A two-helix minibinder for a halobacterial MazG protein

The target is a MazG nucleotide pyrophosphohydrolase family protein from Halobacteria, or possibly one domain of it: MTTFRHLQRAVGEWSERQFGEQSAVNPLLGVGEEYGELVDQLDATDRVTAAEHDCVGDMLVFMADFCHRRGHEYQAAFEADGTDEFPFEDPLDGVAAAIGALDRSVLKRRQGIRLDDDRVGAAAERRALAAFLDHLGDFANRRGYSLETCIDVAWHEEVRHREWDGSSA

The starting binder has 64 residues: MSEEEIEELKEELRELVFELFRVKKEMEKKIKGNEEPSEEQYAELERVIARMMEVGQKLVELRR

Predicted starting complex, target first:
């Protein structure tokens, strides 16, 4: 089970080529946008749709770039137990809180607040990442699919659109 | 246990989630404009997260 390790490597390589050096805030913007799109999909229908899978997959792709830029091991976060962090009845509320906790950490660093021990801050980020993955996974499982399914669709579509568009007839 | 209380808390948590992303977007606009978010914006983000935890804990307790 190394799906998240492979995703982080592939997305990180693509992201560095595409954007170069970039603040970790930027992938978190993407995660938040896809969360909003997911909520819109759930308001529109109760059925699991391709659009829902795309939103979940895109959140996972953006978070892979976040892990790349912050130096977190995405696969380790996936394997960690994050269920104690933000243990809300609706798992999507736990996802939102985890995103918010990551935003808070990154924005405090941007604000210039001195960090007495960066390892303590990084550990808090890894707990929020584990919570994000556990709660989003719980959401997916309750609806009959897995995070890995969404990754396969999202990353295949992303690669196909960006690499083949100019050379295929 | 009151279904009304549970629904009120769920609605509050939903509003808190919207507030979280609204504050996040405003702070990001400042960053894109080469301004730092205000101390009040940072405090608002912290307040929203803290209240989300409180509401969520109450909902967990009320489910039983």
């Amino acid at each position: 089970m190394t799906t998240f390790r492979h995703l982080q490597r592939a997305v990180g390589e693509w992201s560095e080529r595409q954007f170069g050096e970039q603040s970790a805030v930027n992938p978190l913007l993407g995660v938040g946008e896809e969360y909003g799109e997911l909520v819109d999909q759930l308001d529109a229908t109760d059925r699991v749709t391709a659009a829902e899978h795309d939103c979940v997959g895109d959140m996972l792709v953006f978070m892979a770039d976040f892990c790349h830029r912050r130096g977190h091991e995405y696969q380790a976060a996936f394997e960690a137990d994050g269920t104690d962090e933000f243990p809300f009845e609706d798992p999507l509320d736990g996802v939102a809180a985890a995103i918010g906790a990551l935003d808070r950490s990154v924005l405090k660093r941007r604000q210039g607040i001195r960090l007495d021990d960066d390892r303590v801050g990084a550990a808090a980020e890894r707990r929020a990442l584990a919570a994000f993955l556990d709660h989003l996974g719980d959401f997916a499982n309750r609806r009959g699919y897995s995070l890995e399914t969404c990754i396969d669709v999202a990353w295949h579509e992303e690669v196909r659109h960006r690499e083949w568009d100019g050379s295929s007839a | 246990m009151s279904e009304e209380e549970i629904e009120e808390l769920k609605e509050e948590l939903r509003e808190l989630v919207f507030e979280l992303f609204r504050v996040k977007k405003e702070m990001e606009k400042k960053i894109k404009g080469n301004e730092e978010p205000s101390e009040e914006q940072y405090a608002e983000l912290e307040r929203v997260i803290a209240r989300m935890m409180e509401v969520g804990q109450k909902l967990v307790e009320l489910r039983r």

Nothing here has been measured, and all structures and changes in binding are a model's predictions.

The site is mostly helical. The target's small Ala96, Ala97 and Gly100 leave room for binder side chains, while its Leu29, Tyr35, Phe86, Phe88 and Leu107 offer larger nonpolar surfaces. Its charged groups include Asp93, Asp103, Arg104 and Arg110. The binder's first helix presents Leu13, Val17, Leu20, Phe21 and Lys24 to this surface, and its second presents Tyr42, Glu46, Ile49, Met52 and Met53. Each design is made from the best so far, called the parent sequence, and compared with it.

The first design changes isoleucine 31 to leucine, leucine 45 to methionine and methionine 52 to arginine. Predicted affinity falls, and no reliable complex emerges. The binder's Met52 had rested on target Ala97, whereas the other two residues only graze the target. A charge against that nonpolar spot is a plausible cause, though it is not tested alone.

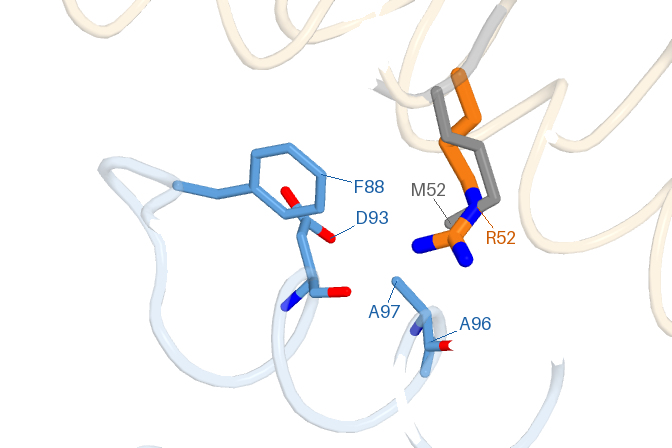
Methionine 52 to arginine, overlaid on the earlier pose, with the old side chain gray, the new one orange and target Phe88, Asp93, Ala96 and Ala97 blue. Here and below, any dashes link polar atoms that lie close in one sampled model; the discussion ignores those that don't recur across predictions.

With glutamate 39 to phenylalanine and leucine 59 to phenylalanine, predicted binding is essentially unchanged. Binder position 39 gives up a hydrogen bond to target Gln111, while position 59 gains packing against target Phe88. Loss and gain may cancel, and neither mutation is kept.

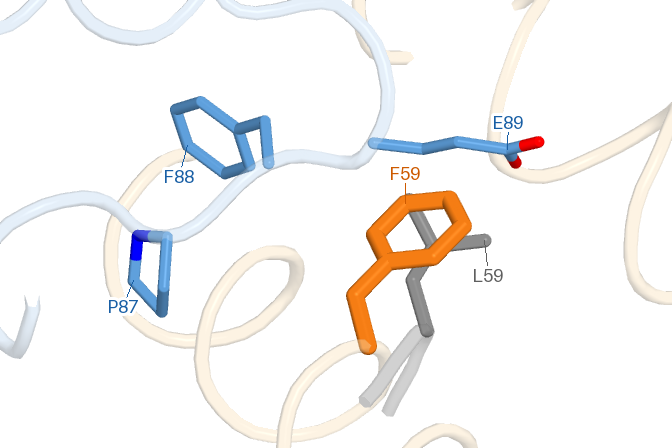
Leucine 59 to phenylalanine near target Pro87, Phe88 and Glu89, with the old binder overlaid on the new pose.

Combining leucine 13 to asparagine, phenylalanine 21 to histidine and glutamate 28 to aspartate is predicted to impair binding. The original side chains lie against target Asp93, Tyr35 with Ala96, and Leu29, respectively. The variant cannot be placed with confidence, perhaps because smaller or more polar residues cover these surfaces poorly.

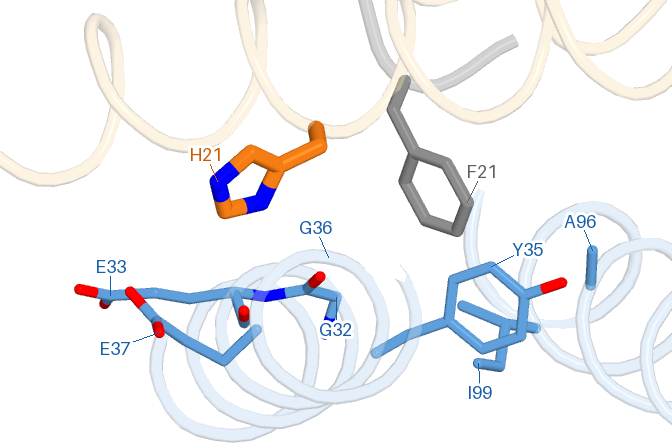
Phenylalanine 21 to histidine among target Gly32, Tyr35, Ala96 and Ile99.

The next design, isoleucine 31 to methionine with glutamate 36 to asparagine, is predicted to be damaging. Its position on the target is uncertain. A neutral amide cannot keep the salt bridge from binder Glu36 to target Arg110, which may matter more than the change at the lightly engaged position 31.

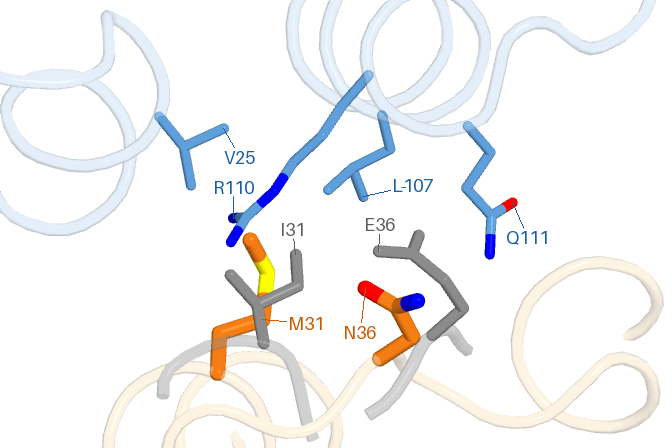
Isoleucine 31 to methionine and glutamate 36 to asparagine near target Val25, Leu107, Arg110 and Gln111.

On mutation of leucine 13 to tyrosine, predicted affinity rises sharply. Leucine simply lay against target Asp93. Tyrosine keeps that contact, reaches target Phe88 and hydrogen bonds to the backbone of Asp93 and Ala97, so a ring tipped with a hydroxyl appears to suit this partly aromatic, partly polar spot. Elsewhere, binder Arg14 gains a salt bridge to target Asp93, and binder Glu46 a hydrogen bond to target Gln111. This design becomes the parent sequence.

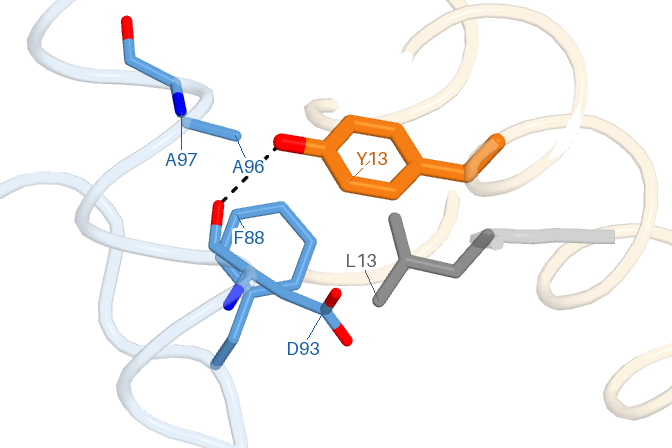
Leucine 13 to tyrosine beside target Phe88, Asp93, Ala96 and Ala97.

Changing arginine 14 to serine and glutamate 46 to aspartate greatly reduces predicted binding, leaving no dependable pose. In the parent sequence, Arg14 pairs with target Asp90 and Asp93, and Glu46 with target Lys108 and Gln111. Serine lacks the charge and aspartate may lack the reach, so either could be responsible.

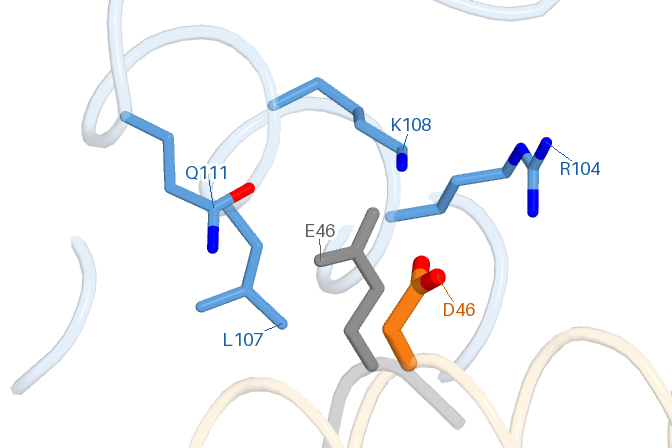
Glutamate 46 to aspartate near target Arg104, Leu107, Lys108 and Gln111.

Tyrosine 13 to arginine, isoleucine 31 to leucine and leucine 59 to glutamate are together predicted to be very damaging. Binder Tyr13 and Leu59 both touch target Phe88 in the parent sequence. Replacing that ring's partners with charged residues may explain why no convincing complex forms.

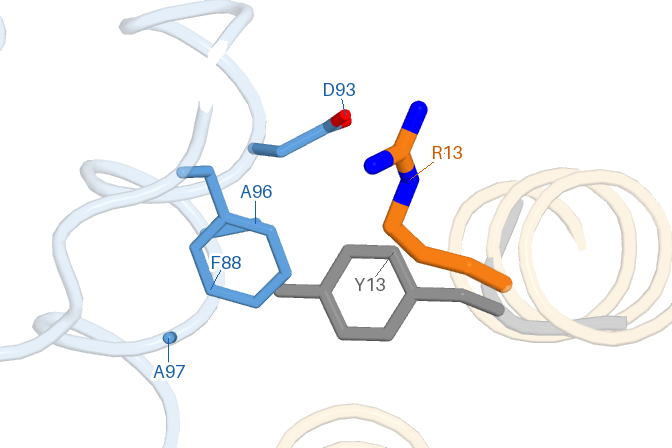
Tyrosine 13 to arginine, overlaid on the earlier pose, with target Phe88, Asp93, Ala96 and Ala97.

Arginine 14 to lysine, made alone, leaves predicted binding about the same. Lysine preserves the salt bridges to target Asp90 and Asp93, suggesting that either positive group can serve. The parent sequence retains arginine.

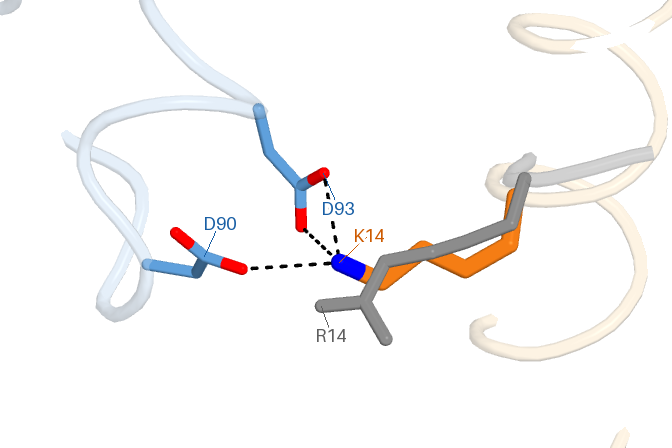
Arginine 14 to lysine beside target Asp90 and Asp93.

For lysine 24 to arginine, glutamate 36 to lysine and leucine 45 to methionine, predicted affinity falls steeply and the binding mode is unresolved. Binder Lys24 had bridged target Asp103 and the backbone of Leu28, an arrangement that the bulkier arginine may not fit. The charge reversal at binder position 36 could also repel its former partner, target Arg110.

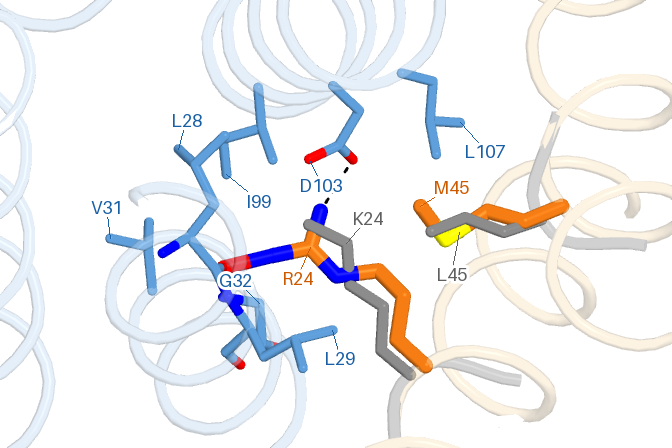
Lysine 24 to arginine and leucine 45 to methionine near target Leu28, Leu29, Asp103 and Leu107.

A design with tyrosine 13 to glutamate and glutamate 39 to leucine is predicted to impair binding. Binder Glu13 still meets target Phe88, but loses the backbone hydrogen bonds and brings a negative charge close to target Asp93. The binder shifts, its Arg14 loses its salt bridges, and its Leu39 cannot pair with target Arg110 as glutamate did. Poorer charge matching probably contributes.

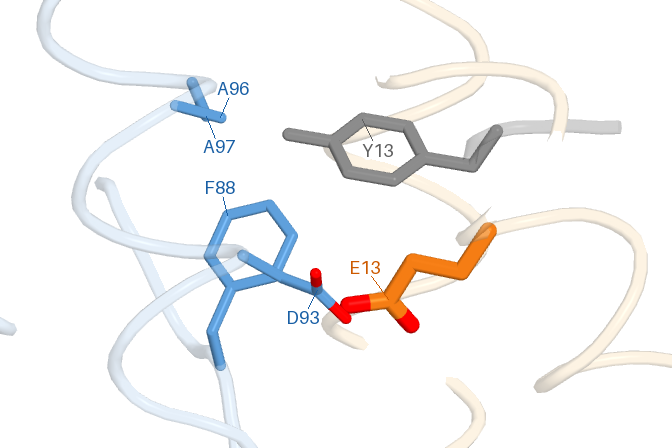
Tyrosine 13 to glutamate beside target Phe88, Asp93, Ala96 and Ala97.

When valine 17 to isoleucine accompanies glycine 56 to tyrosine, predicted binding is reduced. Both larger residues add contacts, Ile17 with target Asp93 and Tyr56 with target Phe86 and Phe88. However, binder Ile49 parts from target Gly100, and binder Met53 from target Phe86 and Ala97. The added bulk may prop the second helix away from the surface.

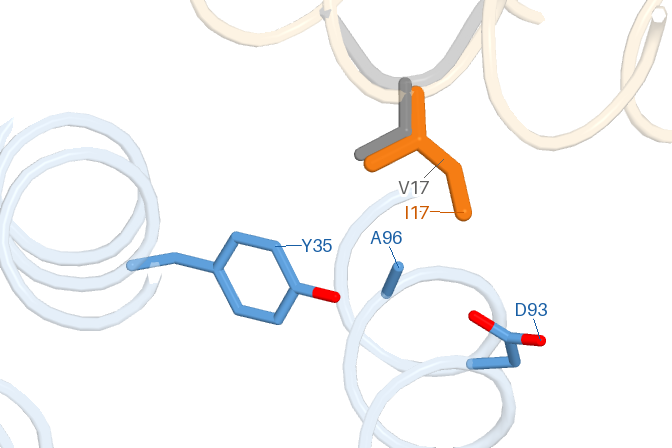
Valine 17 to isoleucine beside target Tyr35, Asp93 and Ala96.

Lysine 32 to arginine with leucine 45 to lysine is predicted to impair binding severely, and yields no trustworthy pose. Binder Lys32 only brushes target Glu33, but binder Leu45 sits against target Leu107. Lysine at 45 is the likelier problem, since it puts a positive charge at a nonpolar contact on an already basic target helix.

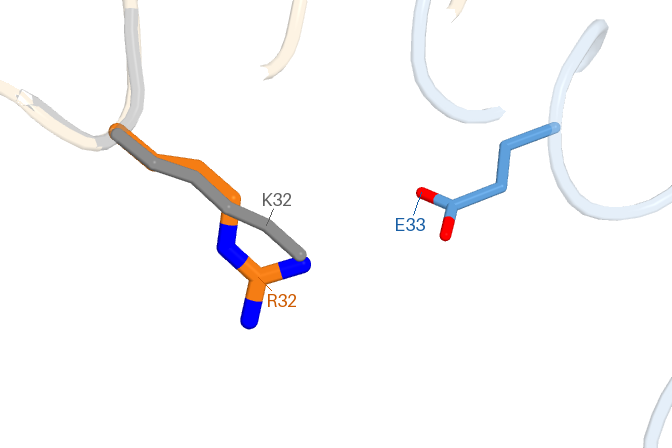
Lysine 32 to arginine, overlaid on the earlier pose, near target Glu33.

Lysine 24 to histidine with isoleucine 31 to leucine is predicted to improve binding greatly. Binder His24 trades the salt bridge to target Asp103 for a hydrogen bond, drops the bond to the target's Leu28 backbone, and lies against its Leu29 and Gly32. Binder Leu31 keeps the contact with target Asn26 and adds Leu29. A closer fit around Leu29 may underlie the gain, although the mutations cannot be credited separately. Both enter the parent sequence.

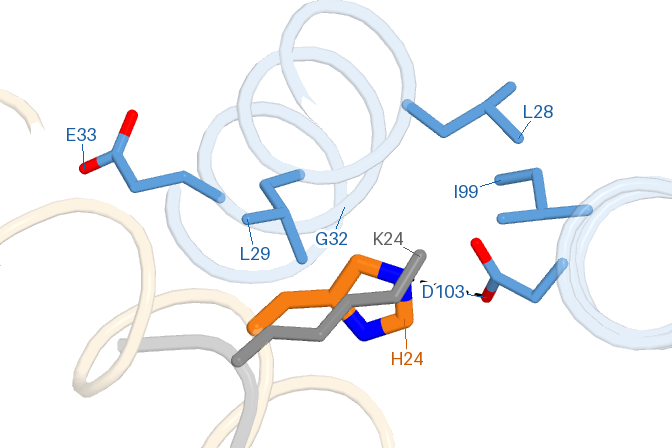
Lysine 24 to histidine among target Leu28, Leu29, Gly32 and Asp103.

The following design carries arginine 14 to lysine, phenylalanine 21 to lysine and glutamate 39 to aspartate. Predicted affinity falls a long way, with no clear placement on the target. Two of the mutations conserve charge, so suspicion rests on the loss of binder Phe21, which nestles among target Gly32, Tyr35, Ala96 and Ile99.

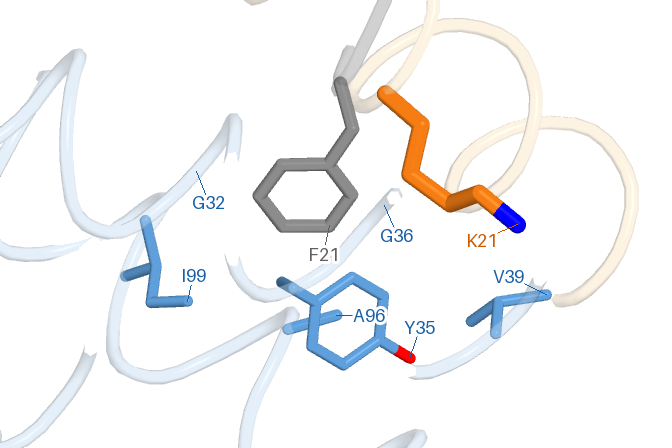
Phenylalanine 21 to lysine among target Gly32, Tyr35, Val39, Ala96 and Ile99.

Phenylalanine 21 to lysine by itself is predicted to be highly damaging, and again the binder finds no secure pose. This mutation is thus enough to account for the preceding result. The largely nonpolar hollow presumably needs the broad ring and offers little compensation for burying a charge.

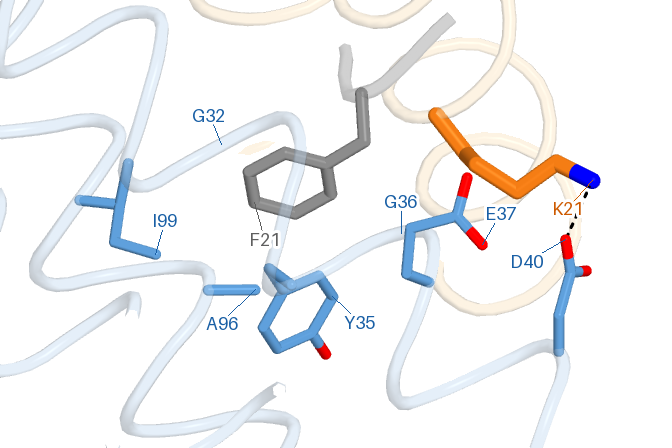
Phenylalanine 21 to lysine with target Gly32, Tyr35, Asp40, Ala96 and Ile99.

After leucine 45 to proline and glutamate 46 to isoleucine, predicted binding is much reduced and the complex is ill defined. Proline probably distorts the binder's second helix where it meets target Leu107. Isoleucine, meanwhile, can supply neither the salt bridge to target Lys108 nor the hydrogen bond to Gln111.

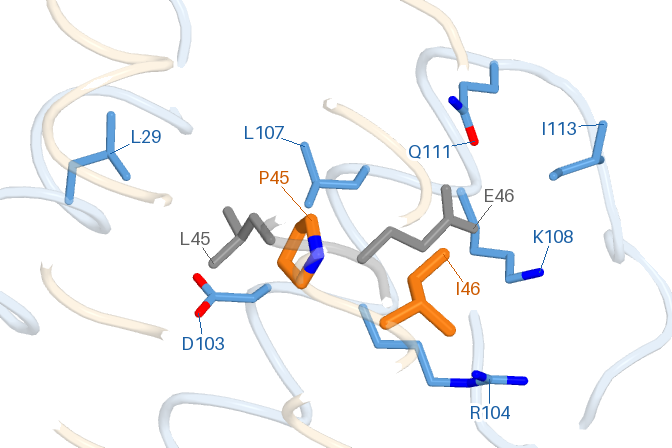
Leucine 45 to proline and glutamate 46 to isoleucine near target Arg104, Leu107, Lys108 and Gln111.

With arginine 14 to lysine, glutamate 28 to aspartate and isoleucine 49 to valine, predicted affinity rises. Binder Lys14 pairs with target Asp90 and Asp93, whereas arginine in this parent sequence has no stable partner. Binder Val49 adds target Arg104 to its contacts with Gly100 and Asp103, and binder Met53 gains target Gly100, hinting that a smaller residue lets the helix settle. Binder Asp28 stays on target Leu29 but approaches the like-charged Glu33, so not every change need be helpful. All three are carried forward.

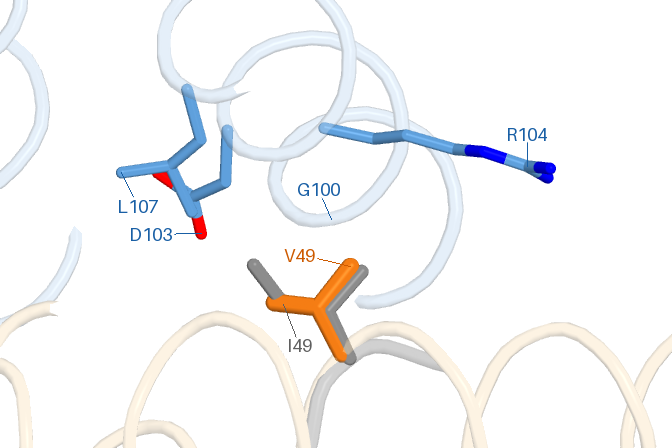
Isoleucine 49 to valine beside target Gly100, Asp103, Arg104 and Leu107.

Tyrosine 42 to phenylalanine is predicted to be tolerated, with no clear gain. The ring remains on target Leu107 and Arg110 and adds Val25, while binder Val49 loses touch with target Asp103. The hydroxyl appears dispensable, but the parent sequence stays as it is.

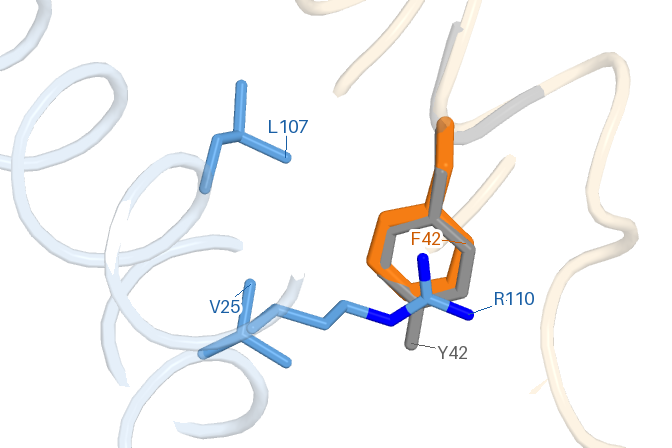
Tyrosine 42 to phenylalanine beside target Val25, Leu107 and Arg110.

Pairing tyrosine 42 to phenylalanine with glutamine 57 to phenylalanine leaves predicted binding effectively unchanged. Binder Phe42 repeats the contacts just described, and neither residue at position 57 consistently reaches the target. The pair is not adopted.

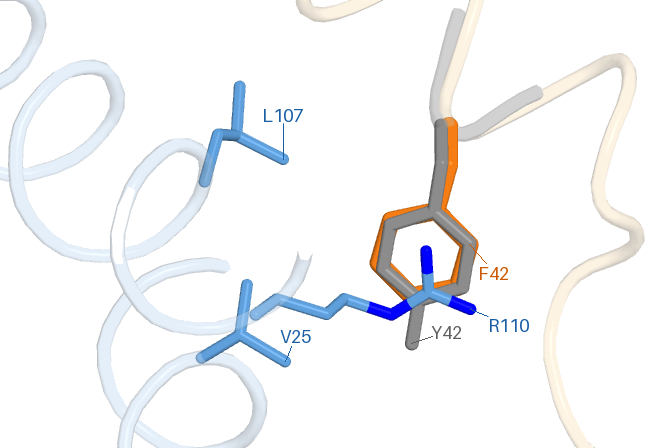
Tyrosine 42 to phenylalanine in the paired design, with target Val25, Leu107 and Arg110.

The best design overall differs from the start at Tyr13, Lys14, His24, Asp28, Leu31 and Val49, and has a confidently modelled interface and much higher predicted affinity: MSEEEIEELKEEYKELVFELFRVHKEMDKKLKGNEEPSEEQYAELERVVARMMEVGQKLVELRR

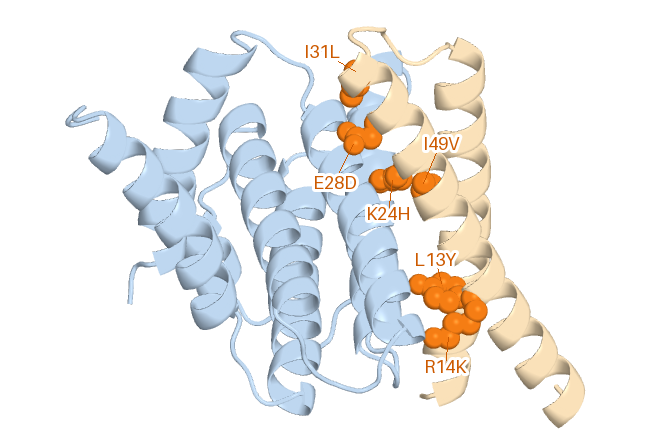
The whole final complex, with the target pale blue, the binder pale orange and side chains that differ from the start as orange spheres.

The predictions favor a binder with two aromatic anchors on its first helix, each supported by a single mutation: Tyr13, against target Phe88 and bonded to the backbone of Asp93, and Phe21, in the hollow beside target Tyr35 and Ala96. They also favor binder His24 and Leu31 as a pair around target Leu29, with histidine bonding to target Asp103. A positive residue at binder position 14 complements target Asp90 and Asp93.

Evidence for the second helix comes mostly from combined mutations and is less certain. There the predictions favor an aromatic ring at 42 and leucine at 45 against target Leu107, glutamate at 46 reaching target Lys108 and Gln111, and a compact nonpolar residue at 49 that shares target Gly100 with binder Met53. They discourage lysine at 21 and, more tentatively, charges at 13, 45, 52 or 59, proline within the helix, loss of the acid at 36, and extra bulk at 17 and 56 together, where new contacts come at the expense of existing ones.